# Substitutions in a minibinder against a Nosocomiicoccus DUF393 protein

The starting design is a 69-residue minibinder that lays two helices across a mostly helical surface of its target, a DUF393 domain-containing protein from Nosocomiicoccus. All structures and binding changes here are computed predictions, not measurements.

Target sequence: MKKVLVYDGECQLCNRFVNFAVKMNKNNDLYVTDFNSQWIKDLTFQVNSNHVSYISKHKVYEKSDAVLHYLVDANDYFKPLLVTKLIPRKLRNSLYDYVAKNRHKYNKKCTVKSVKFYQMYLK

Starting binder: DIEAMEDFLDILNDIDNFIRKDREEQAKKGTKKAKKMVKHYETLLSVLNVIKTTFKMPHAYFVLKALHN

Co-folded model of the target and the binder:
């Protein structure tokens, strides 16, 4: 079963993160899609469009948990990030919420999508 | 990939700089609300620093070593 990160495709910060995650990914079960995709419209359950979500079979991770678990699943080199779970979720999500609120400030870089991105993208 | 890791660290540094800029703007105001916001931003910087430390030293070394093997 596919494991899917759902992100805002119009957000340049999100695109920078996704490009990074795609480049580091060594897991063939991982995919990405955005909130406007047909794949999301065909889901039988709702996914919150106000933040990043990571759908992993039986679980939907939200906000900082989505970012953490997607990276850890993508590449074993990110497993040290699991120590950040010692930081209370409320604090981690406060940082996530600040970043999400100010995402327009990161629009200075042009994001070029790789062939690997298109291979991992669910339309 | 060394370029991918540098781009990710650049993202974290951009976030750090924006939080620091917002903190400095609030610090100039001197109001009770602004002082509360300064402490809020200091908390965010502390959380971000833990994340950066986890990535910056041992993770970067480990990734570089693994990529060359």
């Amino acid at each position: 079963m596919k494991k899917v990160l759902v992100y805002d495709g119009e957000c340049q910060l999100c695109n920078r993160f996704v490009n990074f995650a795609v480049k580091m990914n060594k897991n063939n079960d991982l995919y990405v899609t955005d909130f406007n995709s047909q794949w999301i419209k065909d889901l039988t359950f709702q996914v919150n469009s106000n933040h990043v979500s990571y759908i992993s079979k039986h679980k939907v991770y939200e906000k900082s948990d989505a970012v953490l678990h997607y990276l850890v699943d993508a590449n074993d080199y990110f497993k040290p990030l699991l120590v950040t779970k010692l930081i209370p979720r409320k604090l981690r999500n406060s940082l996530y919420d600040y970043v999400a609120k100010n995402r327009h400030k990161y629009n200075k870089k042009c994001t070029v999508k790789s062939v690997k991105f298109y291979q991992m993208y669910l339309k | 990939d060394i370029e991918a890791m540098e781009d990710f660290l650049d993202i974290l540094n951009d976030i750090d700089n924006f939080i620091r800029k917002d903190r400095e703007e609030q610090a100039k105001k001197g109001t009770k609300k602004a002082k509360k916001m300064v402490k809020h931003y200091e908390t965010l910087l502390s959380v971000l620093n833990v994340i950066k430390t986890t990535f910056k030293m041992p993770h970067a070394y480990f990734v570089l070593k693994a990529l060359h093997n």

The binder's first helix runs from target Phe20 and Met24 to target Tyr98 and Tyr106. Its second helix returns past target Leu95, Ile87 and Leu81 to Tyr77. Each step makes one substitution in the baseline, the best design so far.

## Phenylalanine in place of Asp14

Binder Asp14, in the first helix, forms a salt bridge with target Arg16 and touches Tyr106. The predicted outcome of phenylalanine here is no real change in binding. The ring meets target Tyr106 and Lys108, but binder Ile15 and Phe18 lose Tyr106, so gains and losses may cancel.

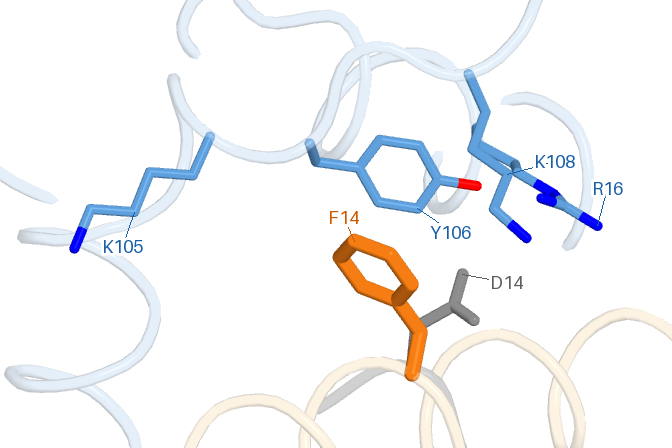
Phenylalanine (orange) in place of Asp14 (gray), with target Arg16, Tyr106 and Lys108 in blue. These views use one predicted model apiece and draw its polar contacts as dashes; only those that persist from model to model count as bonds in the text.

## Methionine in place of Asp22

Binder Asp22 makes a hydrogen bond to target Tyr98 and a salt bridge to Lys105. The methionine variant will presumably bind on par with the baseline. Methionine only grazes Tyr98, but new packing of binder Phe18 against target Tyr98 and Asn102 may compensate.

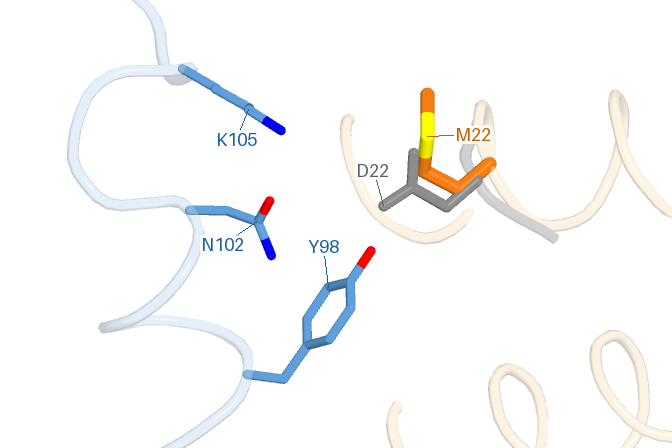
Methionine in place of Asp22, near target Tyr98, Asn102 and Lys105.

## Arginine in place of Asp7

Binder Asp7, in the first helix, just brushes target Arg16 and Lys109. The binder carrying arginine here matches the baseline in predicted binding. Arginine scarcely reaches Arg16, which may be why reversing the charge matters little.

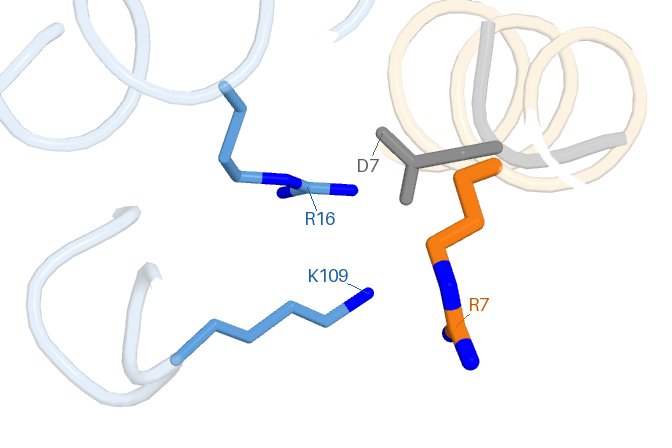
Arginine in place of Asp7, near target Arg16 and Lys109.

## Glutamate in place of Asp7

Glutamate keeps the charge of the same peripheral aspartate and adds one carbon. Computed binding is essentially unchanged. The longer side chain finds no lasting partner on the target.

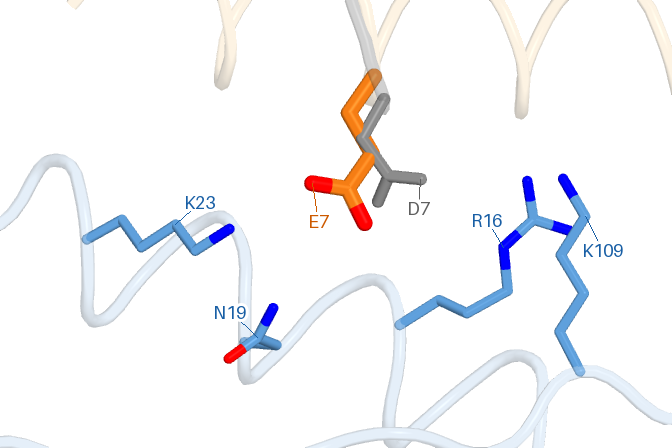
Glutamate in place of Asp7, near target Arg16, Asn19, Lys23 and Lys109.

## Methionine in place of Pro58

Binder Pro58, in the second helix, has no consistent target contact. The methionine variant is expected to bind more strongly and becomes the baseline. Methionine lies against target Phe78, Pro80 and Leu81, and binder Tyr61 reaches target Tyr77. Covering this hydrophobic patch may help, as may removing a proline, which cannot donate a helical hydrogen bond.

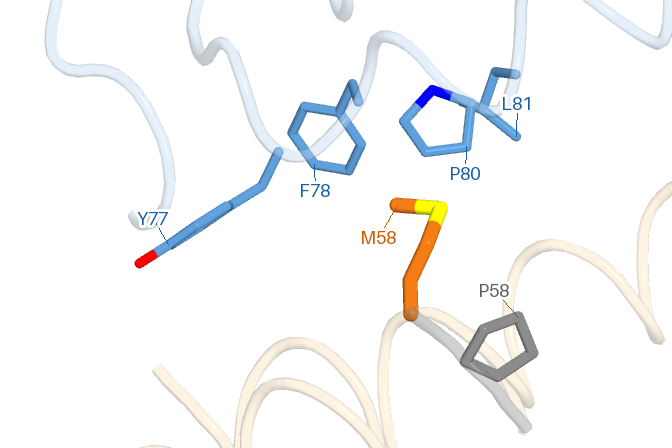
Methionine in place of Pro58, with the old binder overlaid on the new pose, near target Phe78, Pro80 and Leu81.

## Alanine in place of Asp7

Binder Asp7 now skims target Arg16 and Lys23. With alanine here, the binder equals the baseline in modelled binding. Alanine makes no stable target contact, suggesting that the carboxylate is dispensable, although binder Met5 and Met58 also gain contact with target Tyr77.

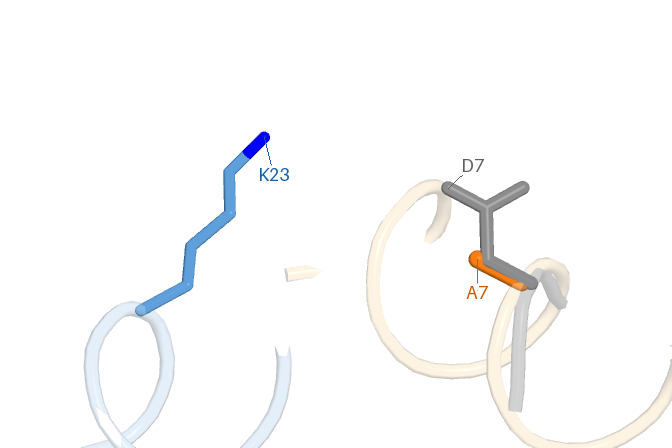
Alanine in place of Asp7, near target Lys23.

## Lysine in place of Tyr61

Binder Tyr61, in the second helix, rests on target Tyr77. The predicted outcome of lysine here is no appreciable change in binding. Lysine hardly meets Tyr77, so the contact between the two rings probably contributes little.

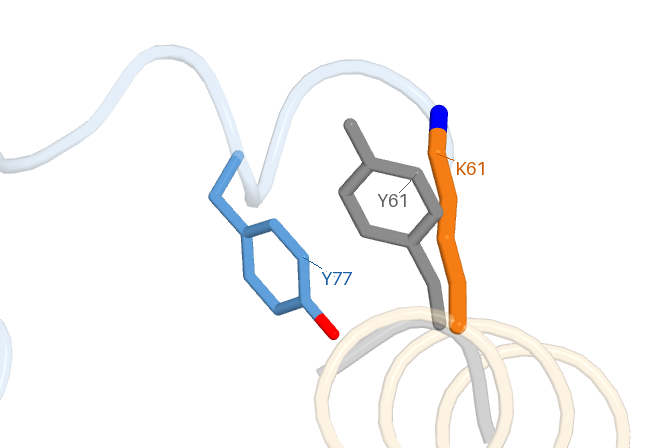
Lysine in place of Tyr61, beside target Tyr77.

## Tyrosine in place of Met5

Binder Met5, early in the first helix, contacts target Phe20. The tyrosine variant will presumably bind about as well as the baseline. Tyrosine gives up Phe20 and only brushes target Tyr77. Shifts elsewhere, including a salt bridge from binder Asp7 to target Lys23, may offset the loss.

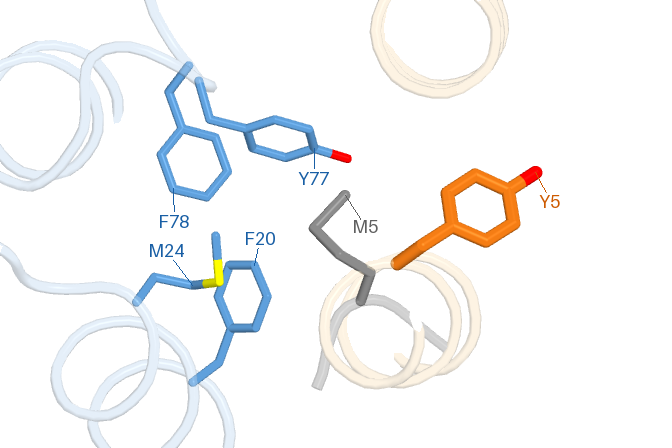
Tyrosine in place of Met5, near target Phe20, Met24 and Tyr77.

## Tryptophan in place of Phe62

Binder Phe62, in the second helix, sits against target Tyr77. The binder carrying tryptophan matches the baseline in predicted binding. The larger ring keeps Tyr77 while binder Tyr61 loses it, so extra bulk appears to add nothing.

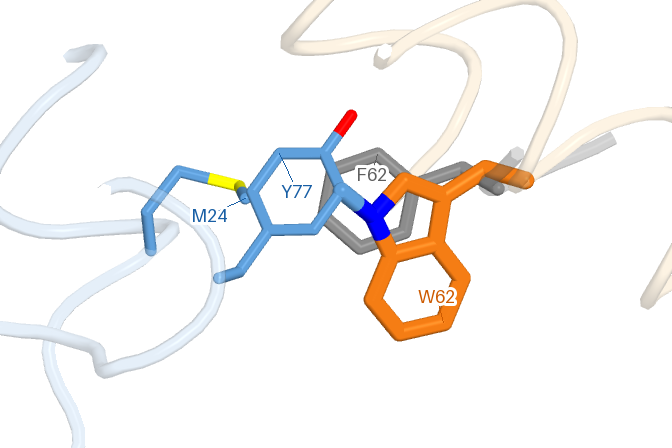
Tryptophan in place of Phe62, near target Met24 and Tyr77.

## Tyrosine in place of Asp14

In this baseline, binder Asp14 forms a salt bridge with target Lys108. Substituting tyrosine brings no real change in computed binding. The ring leans on target Tyr106, and as with phenylalanine, packing seems an even trade for the charge pair.

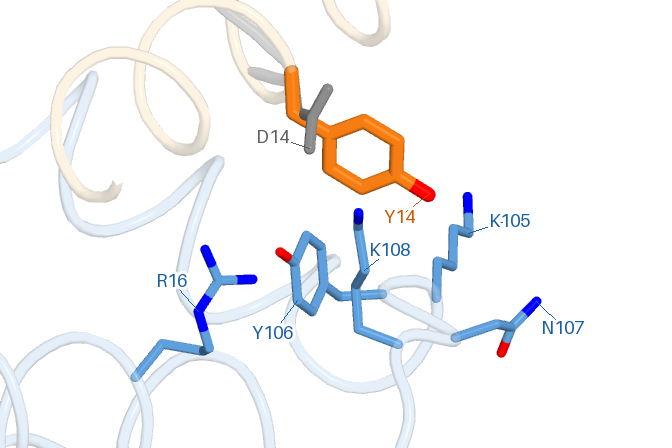
Tyrosine in place of Asp14, near target Arg16, Tyr106 and Lys108.

## Tryptophan in place of Val47

Binder Val47, in the second helix, nestles against target Ile87 and Leu95. The tryptophan variant is expected to bind more weakly than the baseline. Tryptophan keeps only Ile87, which binder Val50 no longer touches. The indole is probably too bulky for this close fit of aliphatic side chains.

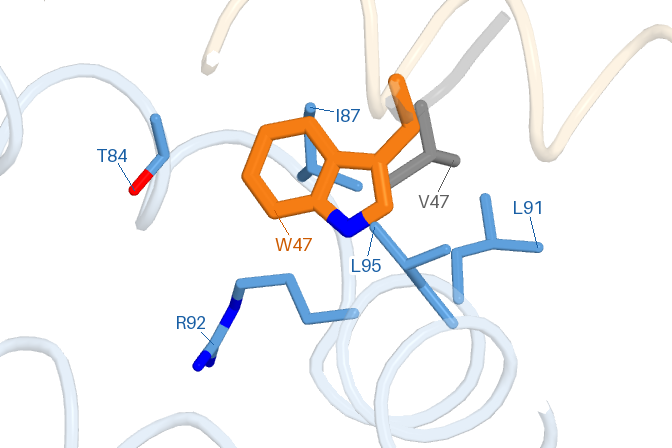
Tryptophan in place of Val47, near target Ile87, Leu91 and Leu95.

## Asparagine in place of Met58

Binder Met58 covers target Phe78, Pro80 and Leu81. With asparagine here, predicted binding is level with the baseline, which keeps methionine. Asparagine touches target Tyr77 and Pro80 and hydrogen-bonds to the Tyr77 backbone. Polar bonding may replace the lost packing, or much of the earlier gain may come from removing proline.

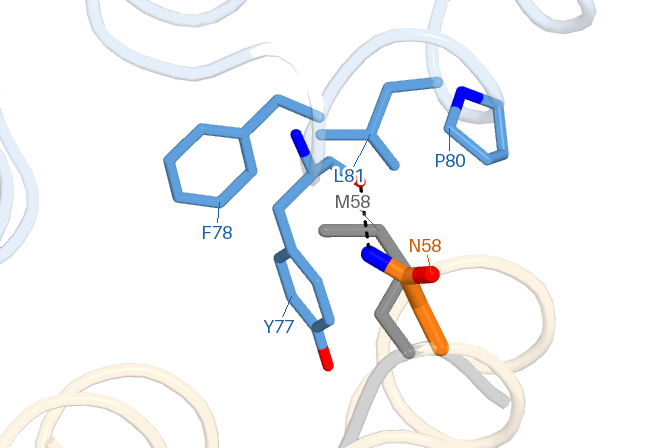
Asparagine in place of Met58, near target Tyr77, Phe78, Pro80 and Leu81.

## Leucine in place of Phe62

This step puts a smaller, aliphatic side chain where binder Phe62 meets target Tyr77. The predicted outcome is a gain in binding, and leucine is carried forward. Tyr77 still touches this position and gains contacts with binder Met5 and the Met58 backbone, though it loses binder Tyr61. Leucine may let both helices settle more closely around the target ring.

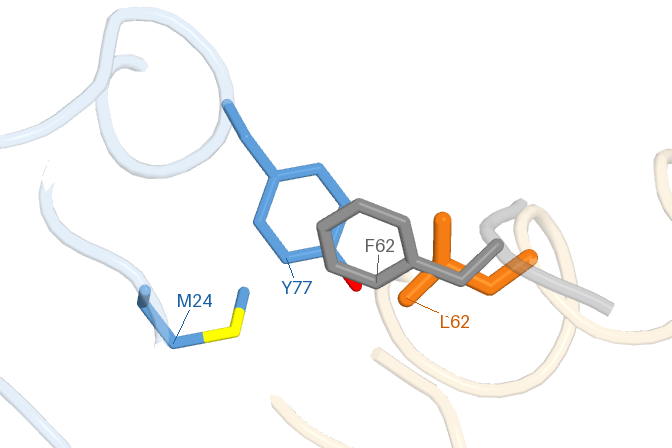
Leucine in place of Phe62, near target Met24 and Tyr77.

## Leucine in place of Ile11

Binder Ile11, in the first helix, lies along target Arg16. The leucine variant will presumably bind on par with the baseline. Leucine keeps Arg16 and adds target Leu13, apparently too small an addition to matter.

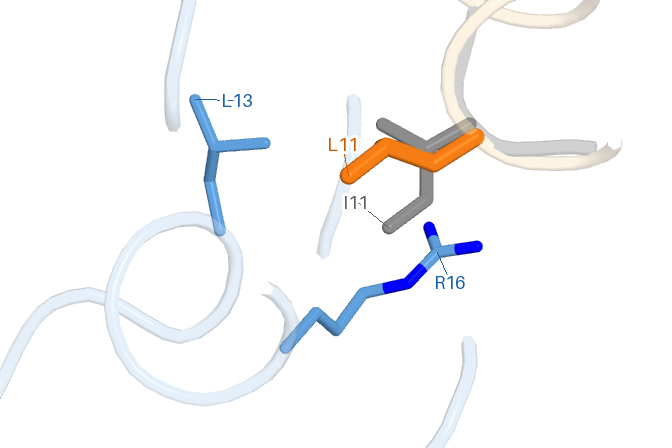
Leucine in place of Ile11, near target Leu13 and Arg16.

## Threonine in place of Leu44

Binder Leu44, in the second helix, spans target Ser94, Leu95 and Tyr98. The binder carrying threonine underperforms the baseline in predicted binding. Shorter and more polar, threonine reaches only Leu95, which likely leaves this patch poorly filled.

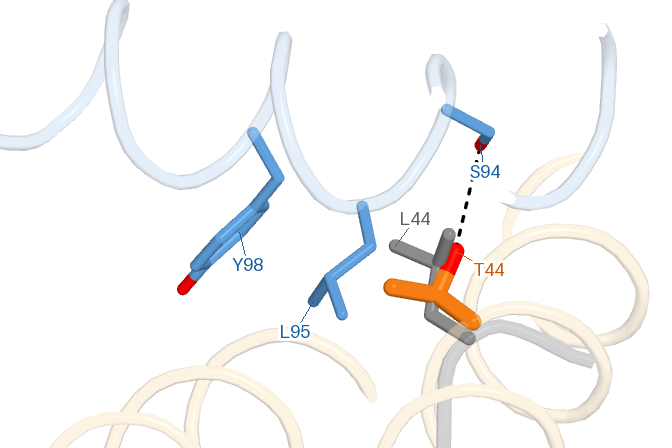
Threonine in place of Leu44, near target Ser94, Leu95 and Tyr98.

## Methionine in place of Asp1

Binder Asp1, just ahead of the first helix, forms a salt bridge with target Lys23. The computed outcome of methionine here is stronger binding, and it joins the baseline. Methionine contacts target Met24 and Tyr77, and binder Met5 regains Met24. Extending this hydrophobic cluster seems worth more than a charge pair at the chain end.

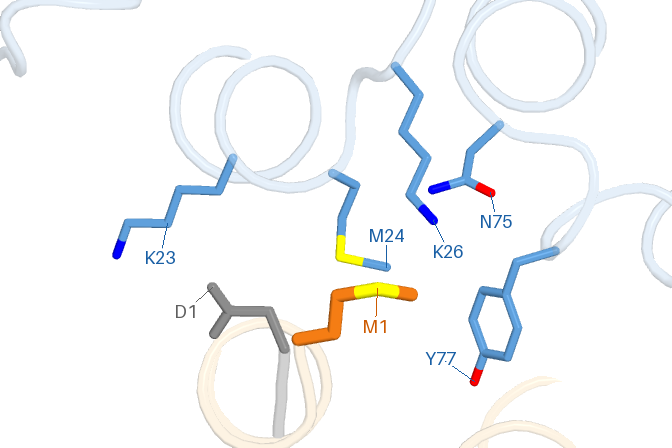
Methionine in place of Asp1, near target Lys23, Met24 and Tyr77.

## Tryptophan in place of Ile19

Binder Ile19, in the first helix, holds target Tyr98 through packing and a backbone hydrogen bond. The tryptophan variant is expected to bind far more weakly than the baseline. Tryptophan touches target Leu95, Tyr98 and Val99 and hydrogen-bonds to Tyr106, but binder positions 18, 19 and 22 lose their hydrogen bonds to Tyr98. Disturbing that arrangement probably outweighs the new contacts.

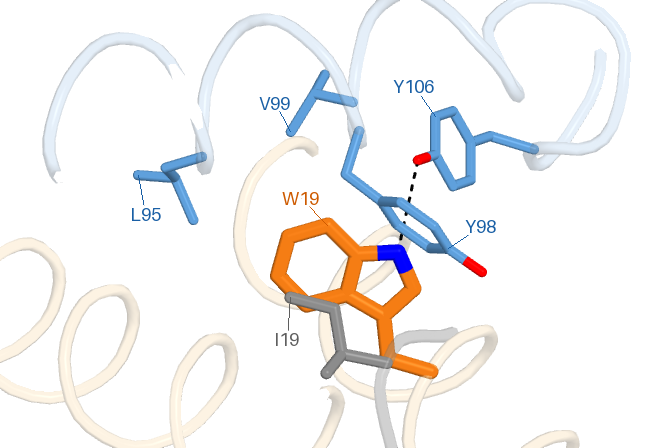
Tryptophan in place of Ile19, near target Leu95, Tyr98, Val99 and Tyr106.

## Methionine in place of Thr43

Binder Thr43, in the second helix, only just reaches target Leu91. With methionine here, the binder matches the baseline in modelled binding. Methionine makes fuller contact with Leu91, perhaps too near the interface edge to help.

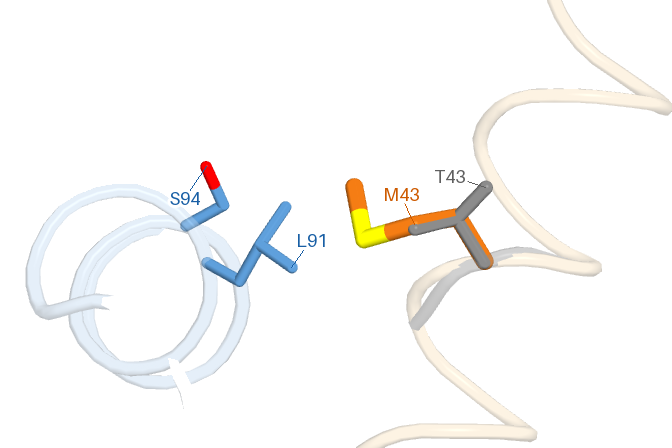
Methionine in place of Thr43, near target Leu91 and Ser94.

## Tryptophan in place of Leu62

Binder Leu62 rests against target Tyr77. The predicted outcome of tryptophan here is a large loss of binding. Tryptophan touches and hydrogen-bonds to Tyr77, but binder Met1 loses that residue and binder Met5 loses target Met24. Tryptophan is neutral against phenylalanine in the earlier step, so here it may both forfeit leucine's advantage and crowd the cluster that now includes Met1.

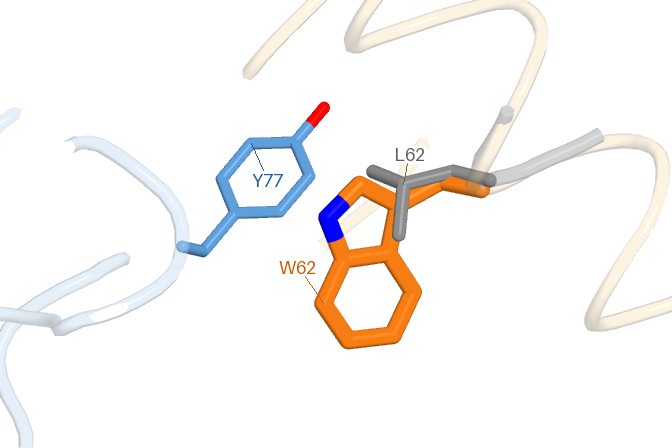
Tryptophan in place of Leu62, beside target Tyr77.

## Met1, Met58 and Leu62 together

The best design has methionine in place of Asp1, methionine in place of Pro58 and leucine in place of Phe62. Its predicted binding is far stronger than that of the starting design, and its interface is modelled with confidence.

Final binder: MIEAMEDFLDILNDIDNFIRKDREEQAKKGTKKAKKMVKHYETLLSVLNVIKTTFKMMHAYLVLKALHN

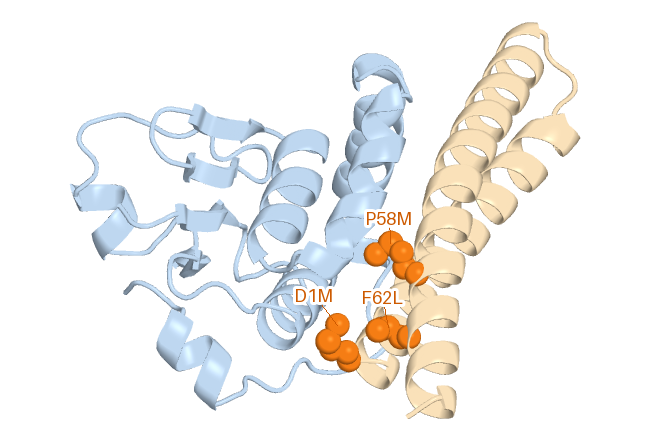
The final complex, with the target pale blue, the binder pale orange and the substituted side chains as orange spheres.

The predictions favor a binder that surrounds target Tyr77 and nearby Met24 with medium-sized aliphatic side chains, notably methionine at binder position 1 and leucine at 62. At binder position 58, either methionine or asparagine serves better than proline.

Along target Ile87, Leu95 and Tyr98, they favor keeping the compact hydrophobic binder residues Ile19, Leu44 and Val47. Binder Phe8 and Phe55 also cover hydrophobic surface, but no substitution tests them. Binder positions 5, 7, 11, 14, 22, 43 and 61 accept the substitutions tried without benefit. The changes to avoid are tryptophan at 19, 47 or 62 and a short polar residue such as threonine at 44.